The target is a rubrerythrin diiron-binding domain-containing protein from Eubacteriales, and the binder is a 92-residue minibinder. Both the structures and the changes in binding come from a computational model that judges predicted interfaces; none of them were measured.

Target sequence: MSNTFNELEILKVAMLMEEEGRAFYTNGAKYADGRLKDFLIAAAGQEILHKELFSKLYDELSSKINEDYDYLFDPEVTSYFKDLIENKVFDKKTPQEDAFKDLKSAIEYSIKSEELTVEVYTKMYEGIERKDVKDVLAKIIEEEKTHIEEFKKLL

Starting binder sequence: MIEELIEEIEEKIEELWEEAGENLEELAEKLEEYLAELEEELGGRVTLREELKNDKVRIRVIIRNDEGHLIRFIVDEDGEIEVYLFELEISR

Folding the sequences together gives this model.
Amino acid sequence: MSNTFNELEILKVAMLMEEEGRAFYTNGAKYADGRLKDFLIAAAGQEILHKELFSKLYDELSSKINEDYDYLFDPEVTSYFKDLIENKVFDKKTPQEDAFKDLKSAIEYSIKSEELTVEVYTKMYEGIERKDVKDVLAKIIEEEKTHIEEFKKLL
Amino acid sequence: MIEELIEEIEEKIEELWEEAGENLEELAEKLEEYLAELEEELGGRVTLREELKNDKVRIRVIIRNDEGHLIRFIVDEDGEIEVYLFELEISR
């Protein structure tokens, strides 16, 4: 199959994106209280569910594909993708303590990260042909867009 | 630029395969030396592994950079090379 992305590679990166998103919200919640804290904890819970969806698809698909993608679990490859995501999507340069010091800053930081996640998943969606993977991506893209609107309501 | 790098590395692997007498173990040794030099030039990460797949030995080289490119070279016991490129681009 000749497309821009392989399904297993996309699913592995998506699992890492969701795990980084979970960690982002969980750690941010330590600096928040009230409704913002409750929302961040709920968002982290959704990221866990998203990761489980991608992981289930990965497991189902890897059992059917006769291609060698074991490299995706090499520690150096996993670390590479994790660092790339942290630097490009979650802006590793901005300490979470500073980003979550006040309500407006926390919300804007969260919105920006969600927007970048939507951009990445949209490019994955456009670069894949397999319908079951596209359907999961589309579902999760819409859920991330809902997070953005909910964050805006807290302003 | 990434295609030029891929072509350069493919040509080098073919050259080293001949110098190694068409022997994967000798190729792996020569390739480790070349890749160490390449890693210094590129500022990227390079990993070489010998592995057993379907009762056949092969070499896998993985090259990755800060721009979101991950390249795999697979060299089999006959010296045939397969190349795979994965790109993760994020607008920022």

The starting binder met the target mainly through its four strands and the tail after them. Its arginines and lysines faced an acidic stretch of the target: Arg49 paired with target Asp74 and Glu76, Lys53 with Asp68 and Asp70, Arg58 with Asp68, and Arg60 with Asp74. Nearby, binder Ile62 and Leu70 lay against target Tyr71, and Leu70 also met Tyr80 and Phe81. Binder Phe86 sat among target Phe5, Glu9, Val13 and Phe81, while the tail residues Leu88, Ile90 and Arg92 ran along target helices.

Each mutant below was built on the parent sequence, meaning the best design up to that point.

### Mutant 1: positions 58, 64 and 92

The mutations were arginine 58 to aspartate, arginine 64 to phenylalanine and arginine 92 to glutamine. On strand 2, Arg58 had a salt bridge with target Asp68, and Arg64 lay against target Glu76 and Tyr80. In the tail, Arg92's side chain hydrogen-bonded to the backbone of target Lys88 and rested on Leu116.

The combination was predicted to be severely damaging, and the parent sequence stayed as it was. The model found no binding pose it could trust, so there were no new contacts to read. One likely factor is that Asp58 would set a negative charge against target Asp68.

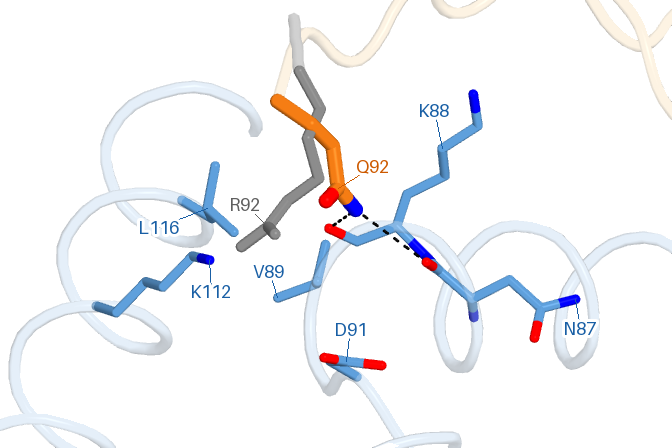
Arginine 92 to glutamine near target Lys88 and Leu116, with the old side chain in gray, the new one in orange and the target's residues in blue. Throughout, dashed lines are the polar contacts of just the one model drawn; a bond that most other predictions lack is treated as absent in the text.

### Mutant 2: positions 49, 60 and 66

Here arginine 49 became valine, arginine 60 became glutamate and aspartate 66 became glutamine. Arg49, on strand 1, bridged target Asp74 and Glu76. Arg60, on strand 2, paired with Asp74 and packed against Tyr71. Asp66, in a loop, only grazed target Leu84 and Lys88.

Predicted affinity decreased sharply, and the parent sequence was kept. Again no reliable pose emerged. Glu60 probably contributed, since it would bring a negative charge towards target Asp74.

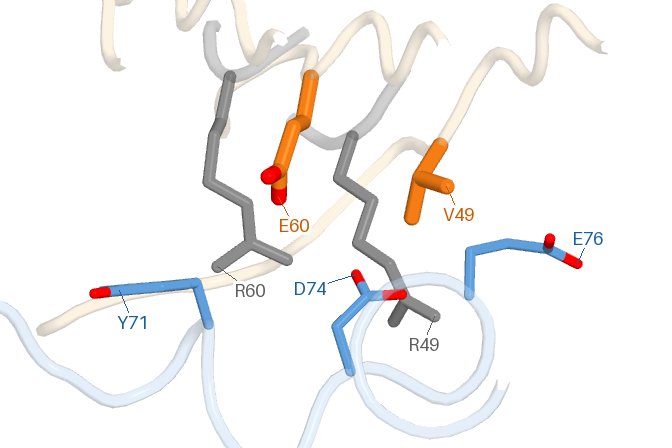
Arginine 60 to glutamate and arginine 49 to valine, beside target Tyr71, Asp74 and Glu76.

### Mutant 3: positions 64, 72 and 87

This mutant combined arginine 64 to phenylalanine, arginine 72 to tyrosine and glutamate 87 to valine. Arg64 touched target Glu76 and Tyr80, Arg72 on strand 3 lay against target Tyr71, and Glu87 on strand 4 made only slight contact with target Phe5.

The set was predicted to impair binding greatly, leaving the parent sequence unchanged. Without a dependable pose, the contacts don't show which mutation mattered. An aromatic residue at 72 might have been expected to suit Tyr71, which shows how little such a guess guarantees.

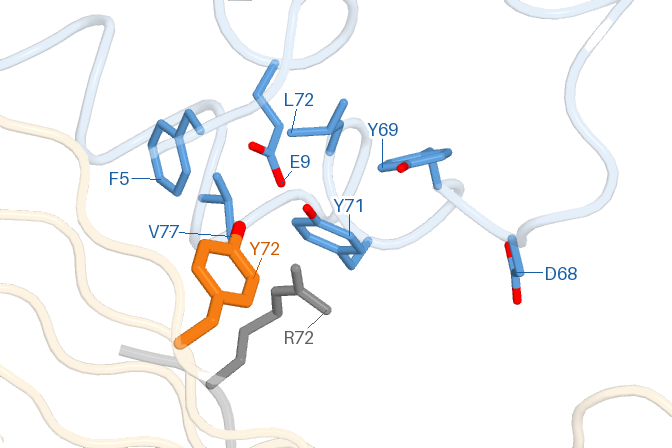
Arginine 72 to tyrosine, near target Asp68, Tyr69 and Tyr71.

### Mutant 4: positions 68, 86 and 92

The mutations were glycine 68 to valine, phenylalanine 86 to aspartate and arginine 92 to lysine. Gly68 gave a backbone hydrogen bond to target Tyr80. Phe86 filled a largely greasy patch formed by target Phe5, Val13 and Phe81, with Glu9 at hand. Arg92 held the backbone of Lys88.

The result was predicted to be highly damaging, so the parent sequence remained. The model reached no convincing pose. A plausible reason is that Asp86 would put a charge where a hydrophobic ring had been.

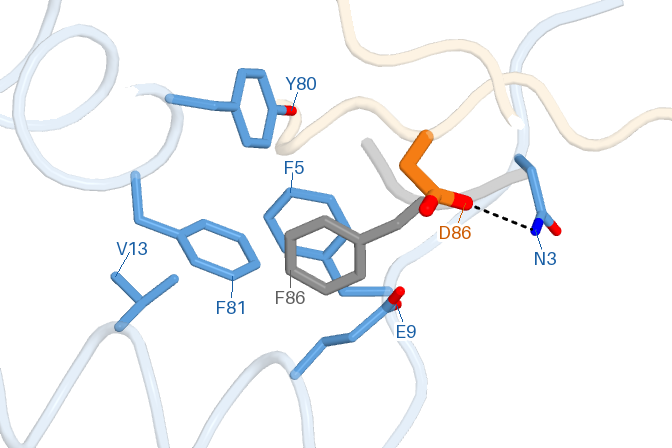
Phenylalanine 86 to aspartate, among target Phe5, Glu9, Val13 and Phe81.

### Mutant 5: positions 70, 72 and 86

Leucine 70 was changed to phenylalanine, arginine 72 to leucine and phenylalanine 86 to asparagine. Leu70 packed on target Tyr71, Tyr80 and Phe81; Arg72 lay on Tyr71; Phe86 occupied the patch around Phe5 and Phe81.

Predicted affinity fell by a large margin, and the parent sequence stood. No pose was credible. Asn86 may have been part of the trouble, being polar and smaller than the phenylalanine it replaced.

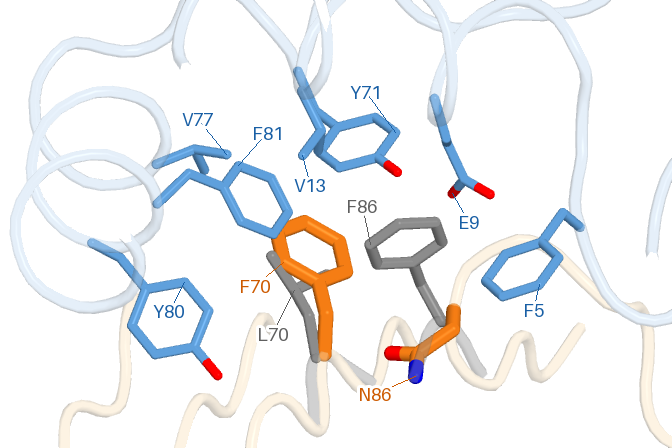
Phenylalanine 86 to asparagine and leucine 70 to phenylalanine, near target Phe5, Tyr71, Tyr80 and Phe81.

### Mutant 6: positions 58, 62 and 89

The mutations were arginine 58 to tryptophan, isoleucine 62 to leucine and glutamate 89 to lysine. Arg58 bridged target Asp68, Ile62 packed on Tyr71, and Glu89 in the tail was only marginally in touch with target Lys123.

This mutant was predicted to bind far less well, and its changes were dropped. Trp58 had no lasting contact with the target, Leu62 moved to Tyr80, and Lys89 stayed marginal. Binder Leu70 also lost Tyr71, and Ile90 lost Val120. The missing charge pair with Asp68 is one likely cost.

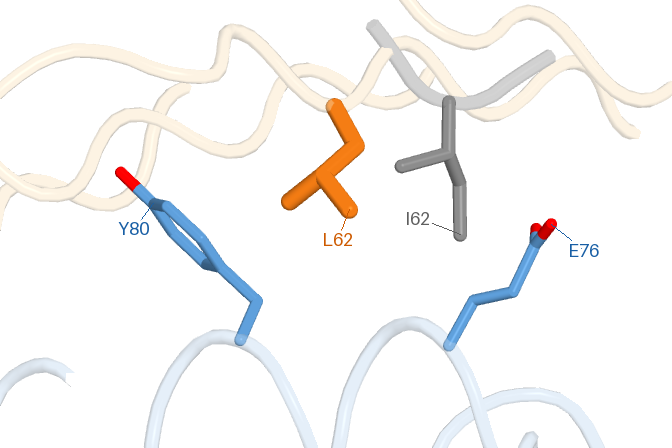
Isoleucine 62 to leucine, beside target Glu76 and Tyr80.

### Mutant 7: positions 53, 65 and 88

Lysine 53 became methionine, asparagine 65 became histidine and leucine 88 became lysine. Lys53 bridged target Asp68 and Asp70, Asn65 made a backbone hydrogen bond to Tyr80, and Leu88 packed on Leu84.

The mutant was predicted to be strongly damaging, and the parent sequence was retained. The binder shifted on the target. Lys88 gained a salt bridge with target Glu9 and contacts with Asn3, Thr4 and Phe5, but Met53 merely packed on Asp68 and His65 lost its hold. Arg49 also lost both of its salt bridges, which may have outweighed the gains.

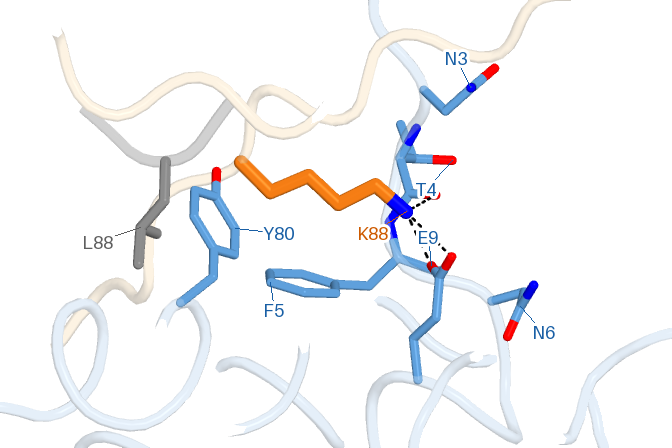
Leucine 88 to lysine, near target Asn3, Thr4, Phe5 and Glu9.

### Mutant 8: positions 58, 64 and 88

This time arginine 58 went to methionine, arginine 64 to histidine and leucine 88 to isoleucine. The old residues met target Asp68, target Glu76 and Tyr80, and target Leu84, respectively.

Binding was predicted to be greatly impaired, so nothing was carried forward. No trustworthy pose was found. Leucine to isoleucine is a modest change on paper; the loss of positive charge opposite Asp68 is a more obvious suspect, though untested alone.

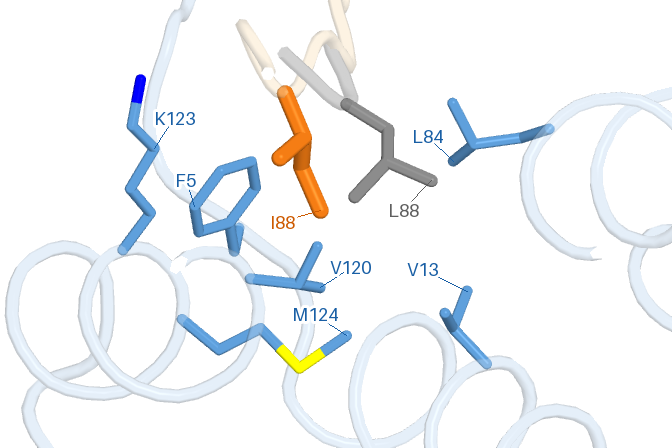
Leucine 88 to isoleucine, close to target Val13, Leu84 and Val120.

### Mutant 9: positions 47, 58 and 78

The mutations were threonine 47 to serine, arginine 58 to lysine and aspartate 78 to asparagine. Thr47 just reached target Glu76, Arg58 bridged Asp68, and Asp78 had no steady contact with the target.

Predicted affinity decreased plainly, though less drastically than in the mutants before it, and the parent sequence stayed. None of the three new residues held a steady contact. Ile62 moved from Tyr71 to Asp74, while Arg49 lost its bridge to Glu76 and Lys53 its bridge to Asp70. Fewer opposite-charge pairs probably explain part of the drop.

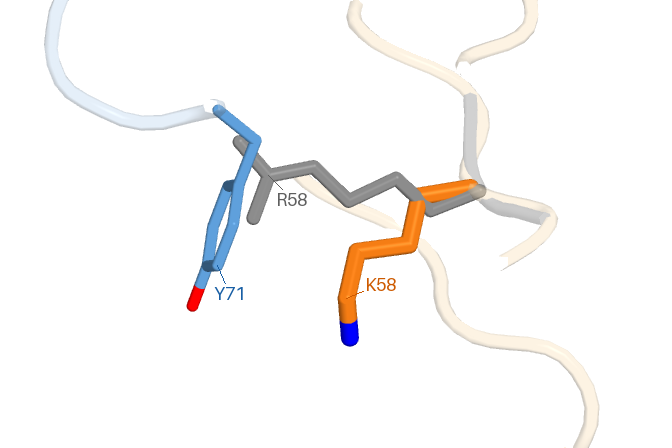
Arginine 58 to lysine, with target Tyr71 nearby.

### Mutant 10: positions 58, 60 and 90

Arginine 58 was replaced by leucine, arginine 60 by glutamate and isoleucine 90 by lysine. The two arginines paired with target Asp68 and Asp74, and Ile90 packed on target Lys88, Val89 and Val120.

The predicted effect was heavily damaging, and the parent sequence was unchanged. The model gave no firm pose. Lys90 would place a positive charge beside target Lys88 and two valines, a likely mismatch.

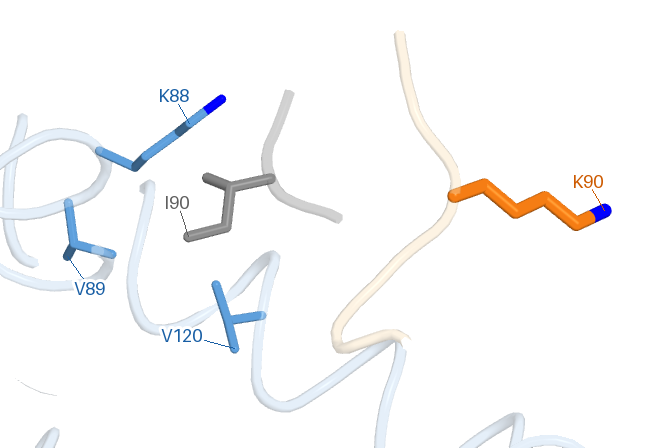
Isoleucine 90 to lysine, against target Lys88, Val89 and Val120.

### Mutant 11: positions 60, 86 and 87

The mutations were arginine 60 to serine, phenylalanine 86 to alanine and glutamate 87 to arginine. Arg60 bridged Asp74 and packed on Tyr71, Phe86 sat against Phe5, Glu9, Val13 and Phe81, and Glu87 brushed Phe5.

Together they were predicted to weaken binding severely, and the parent sequence persisted. No pose could be relied on. Alanine is much smaller than phenylalanine, so lost packing at 86 is a reasonable inference.

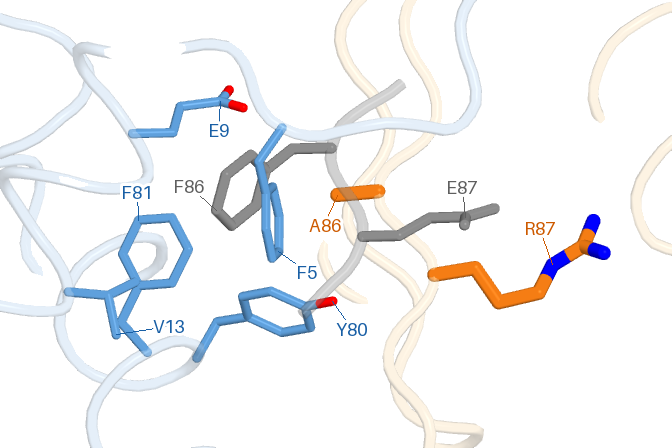
Phenylalanine 86 to alanine and glutamate 87 to arginine, around target Phe5, Val13 and Phe81.

### Mutant 12: positions 50, 64 and 66

Glutamate 50 became arginine, arginine 64 became methionine and aspartate 66 became serine. Glu50 had no steady contact with the target, Arg64 lay on target Glu76 and Tyr80, and Asp66 barely met Leu84 and Lys88.

The mutant was predicted to be advantageous, and all three mutations entered the parent sequence. Met64 packed on target Val77 and Tyr80, and Ser66 offered a backbone hydrogen bond to Lys88; Arg50 still touched nothing steadily. Uncharged Met64 probably suits Val77 and Tyr80, but its share of the gain was not isolated.

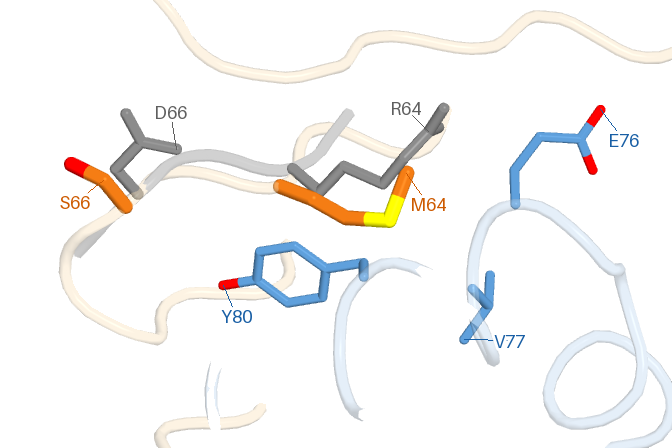
Arginine 64 to methionine and aspartate 66 to serine, near target Glu76, Val77 and Tyr80.

### Mutant 13: positions 39, 64 and 85

From the new parent sequence, glutamate 39 changed to lysine, methionine 64 to lysine and leucine 85 to glutamate. Glu39, on helix 2, had no steady target contact; Met64 packed on Val77 and Tyr80; Leu85, on strand 4, packed on target Met1.

Predicted affinity dropped steeply, and the parent sequence was kept. No solid pose resulted. Glu85 would replace a greasy contact with a charge, a possible cause. Positive charge at 64 is a weaker explanation, since the starting design carried arginine there.

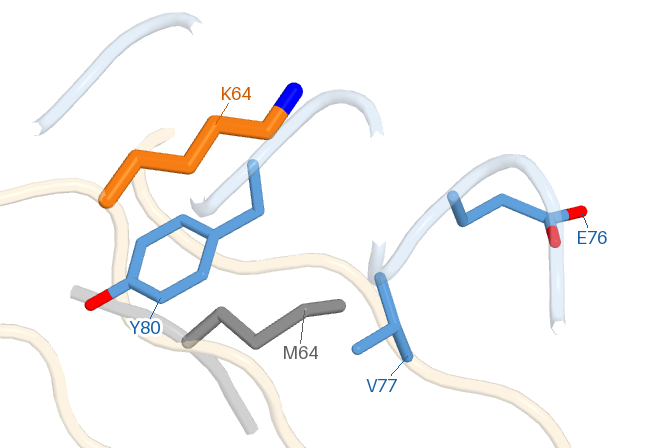
Methionine 64 to lysine, facing target Glu76, Val77 and Tyr80.

### Mutant 14: positions 65, 67 and 87

The mutations were asparagine 65 to leucine, glutamate 67 to serine and glutamate 87 to aspartate. Asn65 supplied a backbone hydrogen bond to Tyr80, while Glu67 and Glu87 had only faint contact with target Lys88 and Phe5.

This set was predicted to improve binding, and all three mutations were carried forward. Leu65 kept the backbone bond, and Ser67 remained peripheral. Asp87 gained a salt bridge and a backbone hydrogen bond to target Lys123, and Arg72 reached the backbone of Asp68. Ser66 lost its bond to Lys88. The new opposite-charge pair at Lys123 is the likeliest help.

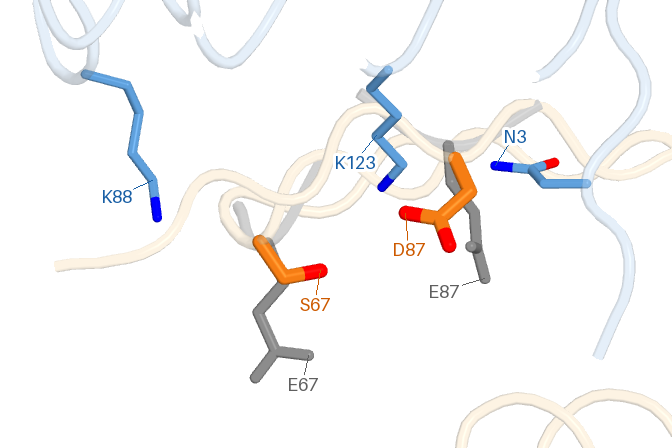
Glutamate 87 to aspartate and glutamate 67 to serine, near target Lys88 and Lys123.

### Mutant 15: positions 45, 58 and 86

Arginine 45 became glutamine, arginine 58 became lysine and phenylalanine 86 became leucine. In this parent sequence Arg45 bridged target Asp83, hydrogen-bonded to Ser79 and packed on Tyr80. Arg58 now only skimmed Glu67 and Asp68, and Phe86 kept its patch.

The changes were predicted to be very damaging and were discarded. Gln45 hardly touched the target, Lys58 had no steady contact, and Leu86 kept Phe5 and Phe81 but lost Glu9 and Val13. Arg60 also lost its bridges to Asp70 and Asp74. The loss of salt bridges probably weighed heavily.

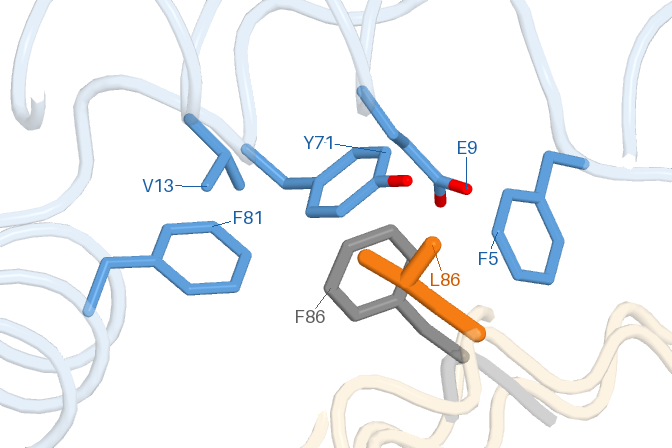
Phenylalanine 86 to leucine, among target Phe5, Glu9, Val13 and Phe81.

### Mutant 16: positions 45, 60 and 72

The mutations were arginine 45 to tyrosine, arginine 60 to valine and arginine 72 to lysine. Arg45 bridged Asp83, Arg60 bridged Asp70 and Asp74, and Arg72 bridged Glu9, held the backbone of Asp68 and packed on Tyr69 and Tyr71.

Binding was predicted to suffer greatly, and the parent sequence was left intact. The pose could not be trusted. Tyr45 and Val60 remove two positive charges that faced target acids, a likely reason.

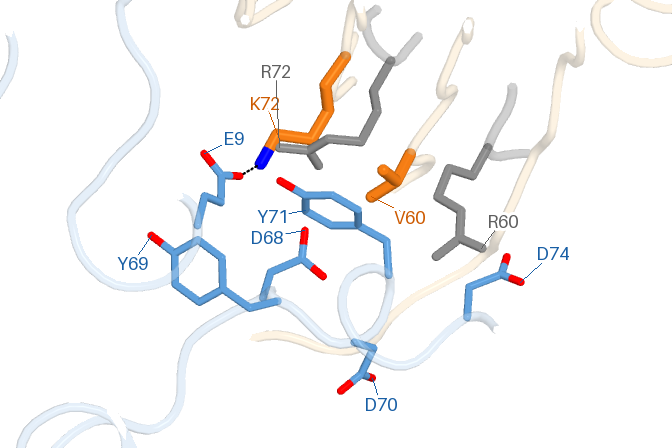
Arginine 72 to lysine and arginine 60 to valine, near target Glu9, Asp68, Asp70 and Asp74.

### The final design and what the target wants

The best design was the parent sequence left by mutant 14, with predicted affinity far above the start. It carries Arg50, Met64, Leu65, Ser66, Ser67 and Asp87.

Final binder sequence: MIEELIEEIEEKIEELWEEAGENLEELAEKLEEYLAELEEELGGRVTLRRELKNDKVRIRVIIMLSSGHLIRFIVDEDGEIEVYLFDLEISR

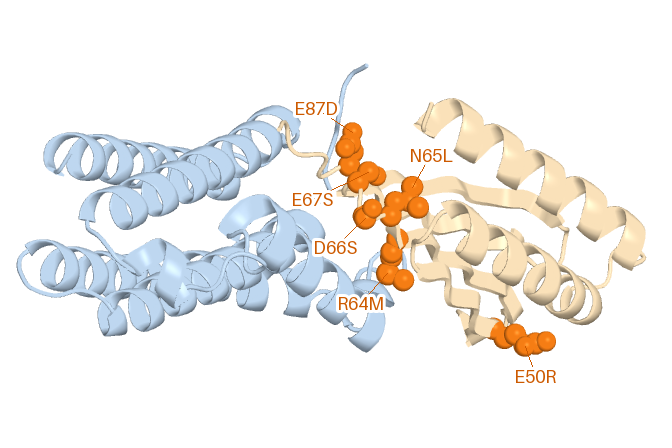
The whole final complex, with the target in pale blue, the binder in pale orange and the side chains that differ from the start as orange spheres.

The predictions favor positively charged side chains on the binder's strands, facing the target's acids: Arg45 to Asp83, Arg49 to Asp74, Lys53 to Asp70, Arg60 to Asp70 and Asp74, and Arg72 to Glu9. Every replacement tried at these positions came in a losing set, including lysine at 72, so charge alone may not be enough. Arg58 was never replaced successfully either, though its contact in the final design is slight.

They also favor a large aromatic at 86, where aspartate, asparagine, alanine and leucine all fell in losing sets, and greasy residues at 62, 70, 88 and 90. Methionine suits position 64 beside Val77 and Tyr80, whereas phenylalanine, histidine and lysine there all belonged to failed combinations. At 87, aspartate pairs with Lys123; valine and arginine did not succeed.

What to avoid, then, is acid facing the Asp68 to Glu76 stretch, charge or lost bulk at 86, and lysine at 88 or 90. Because mutations were always made in threes, these remain leanings about positions, not proof for any single change.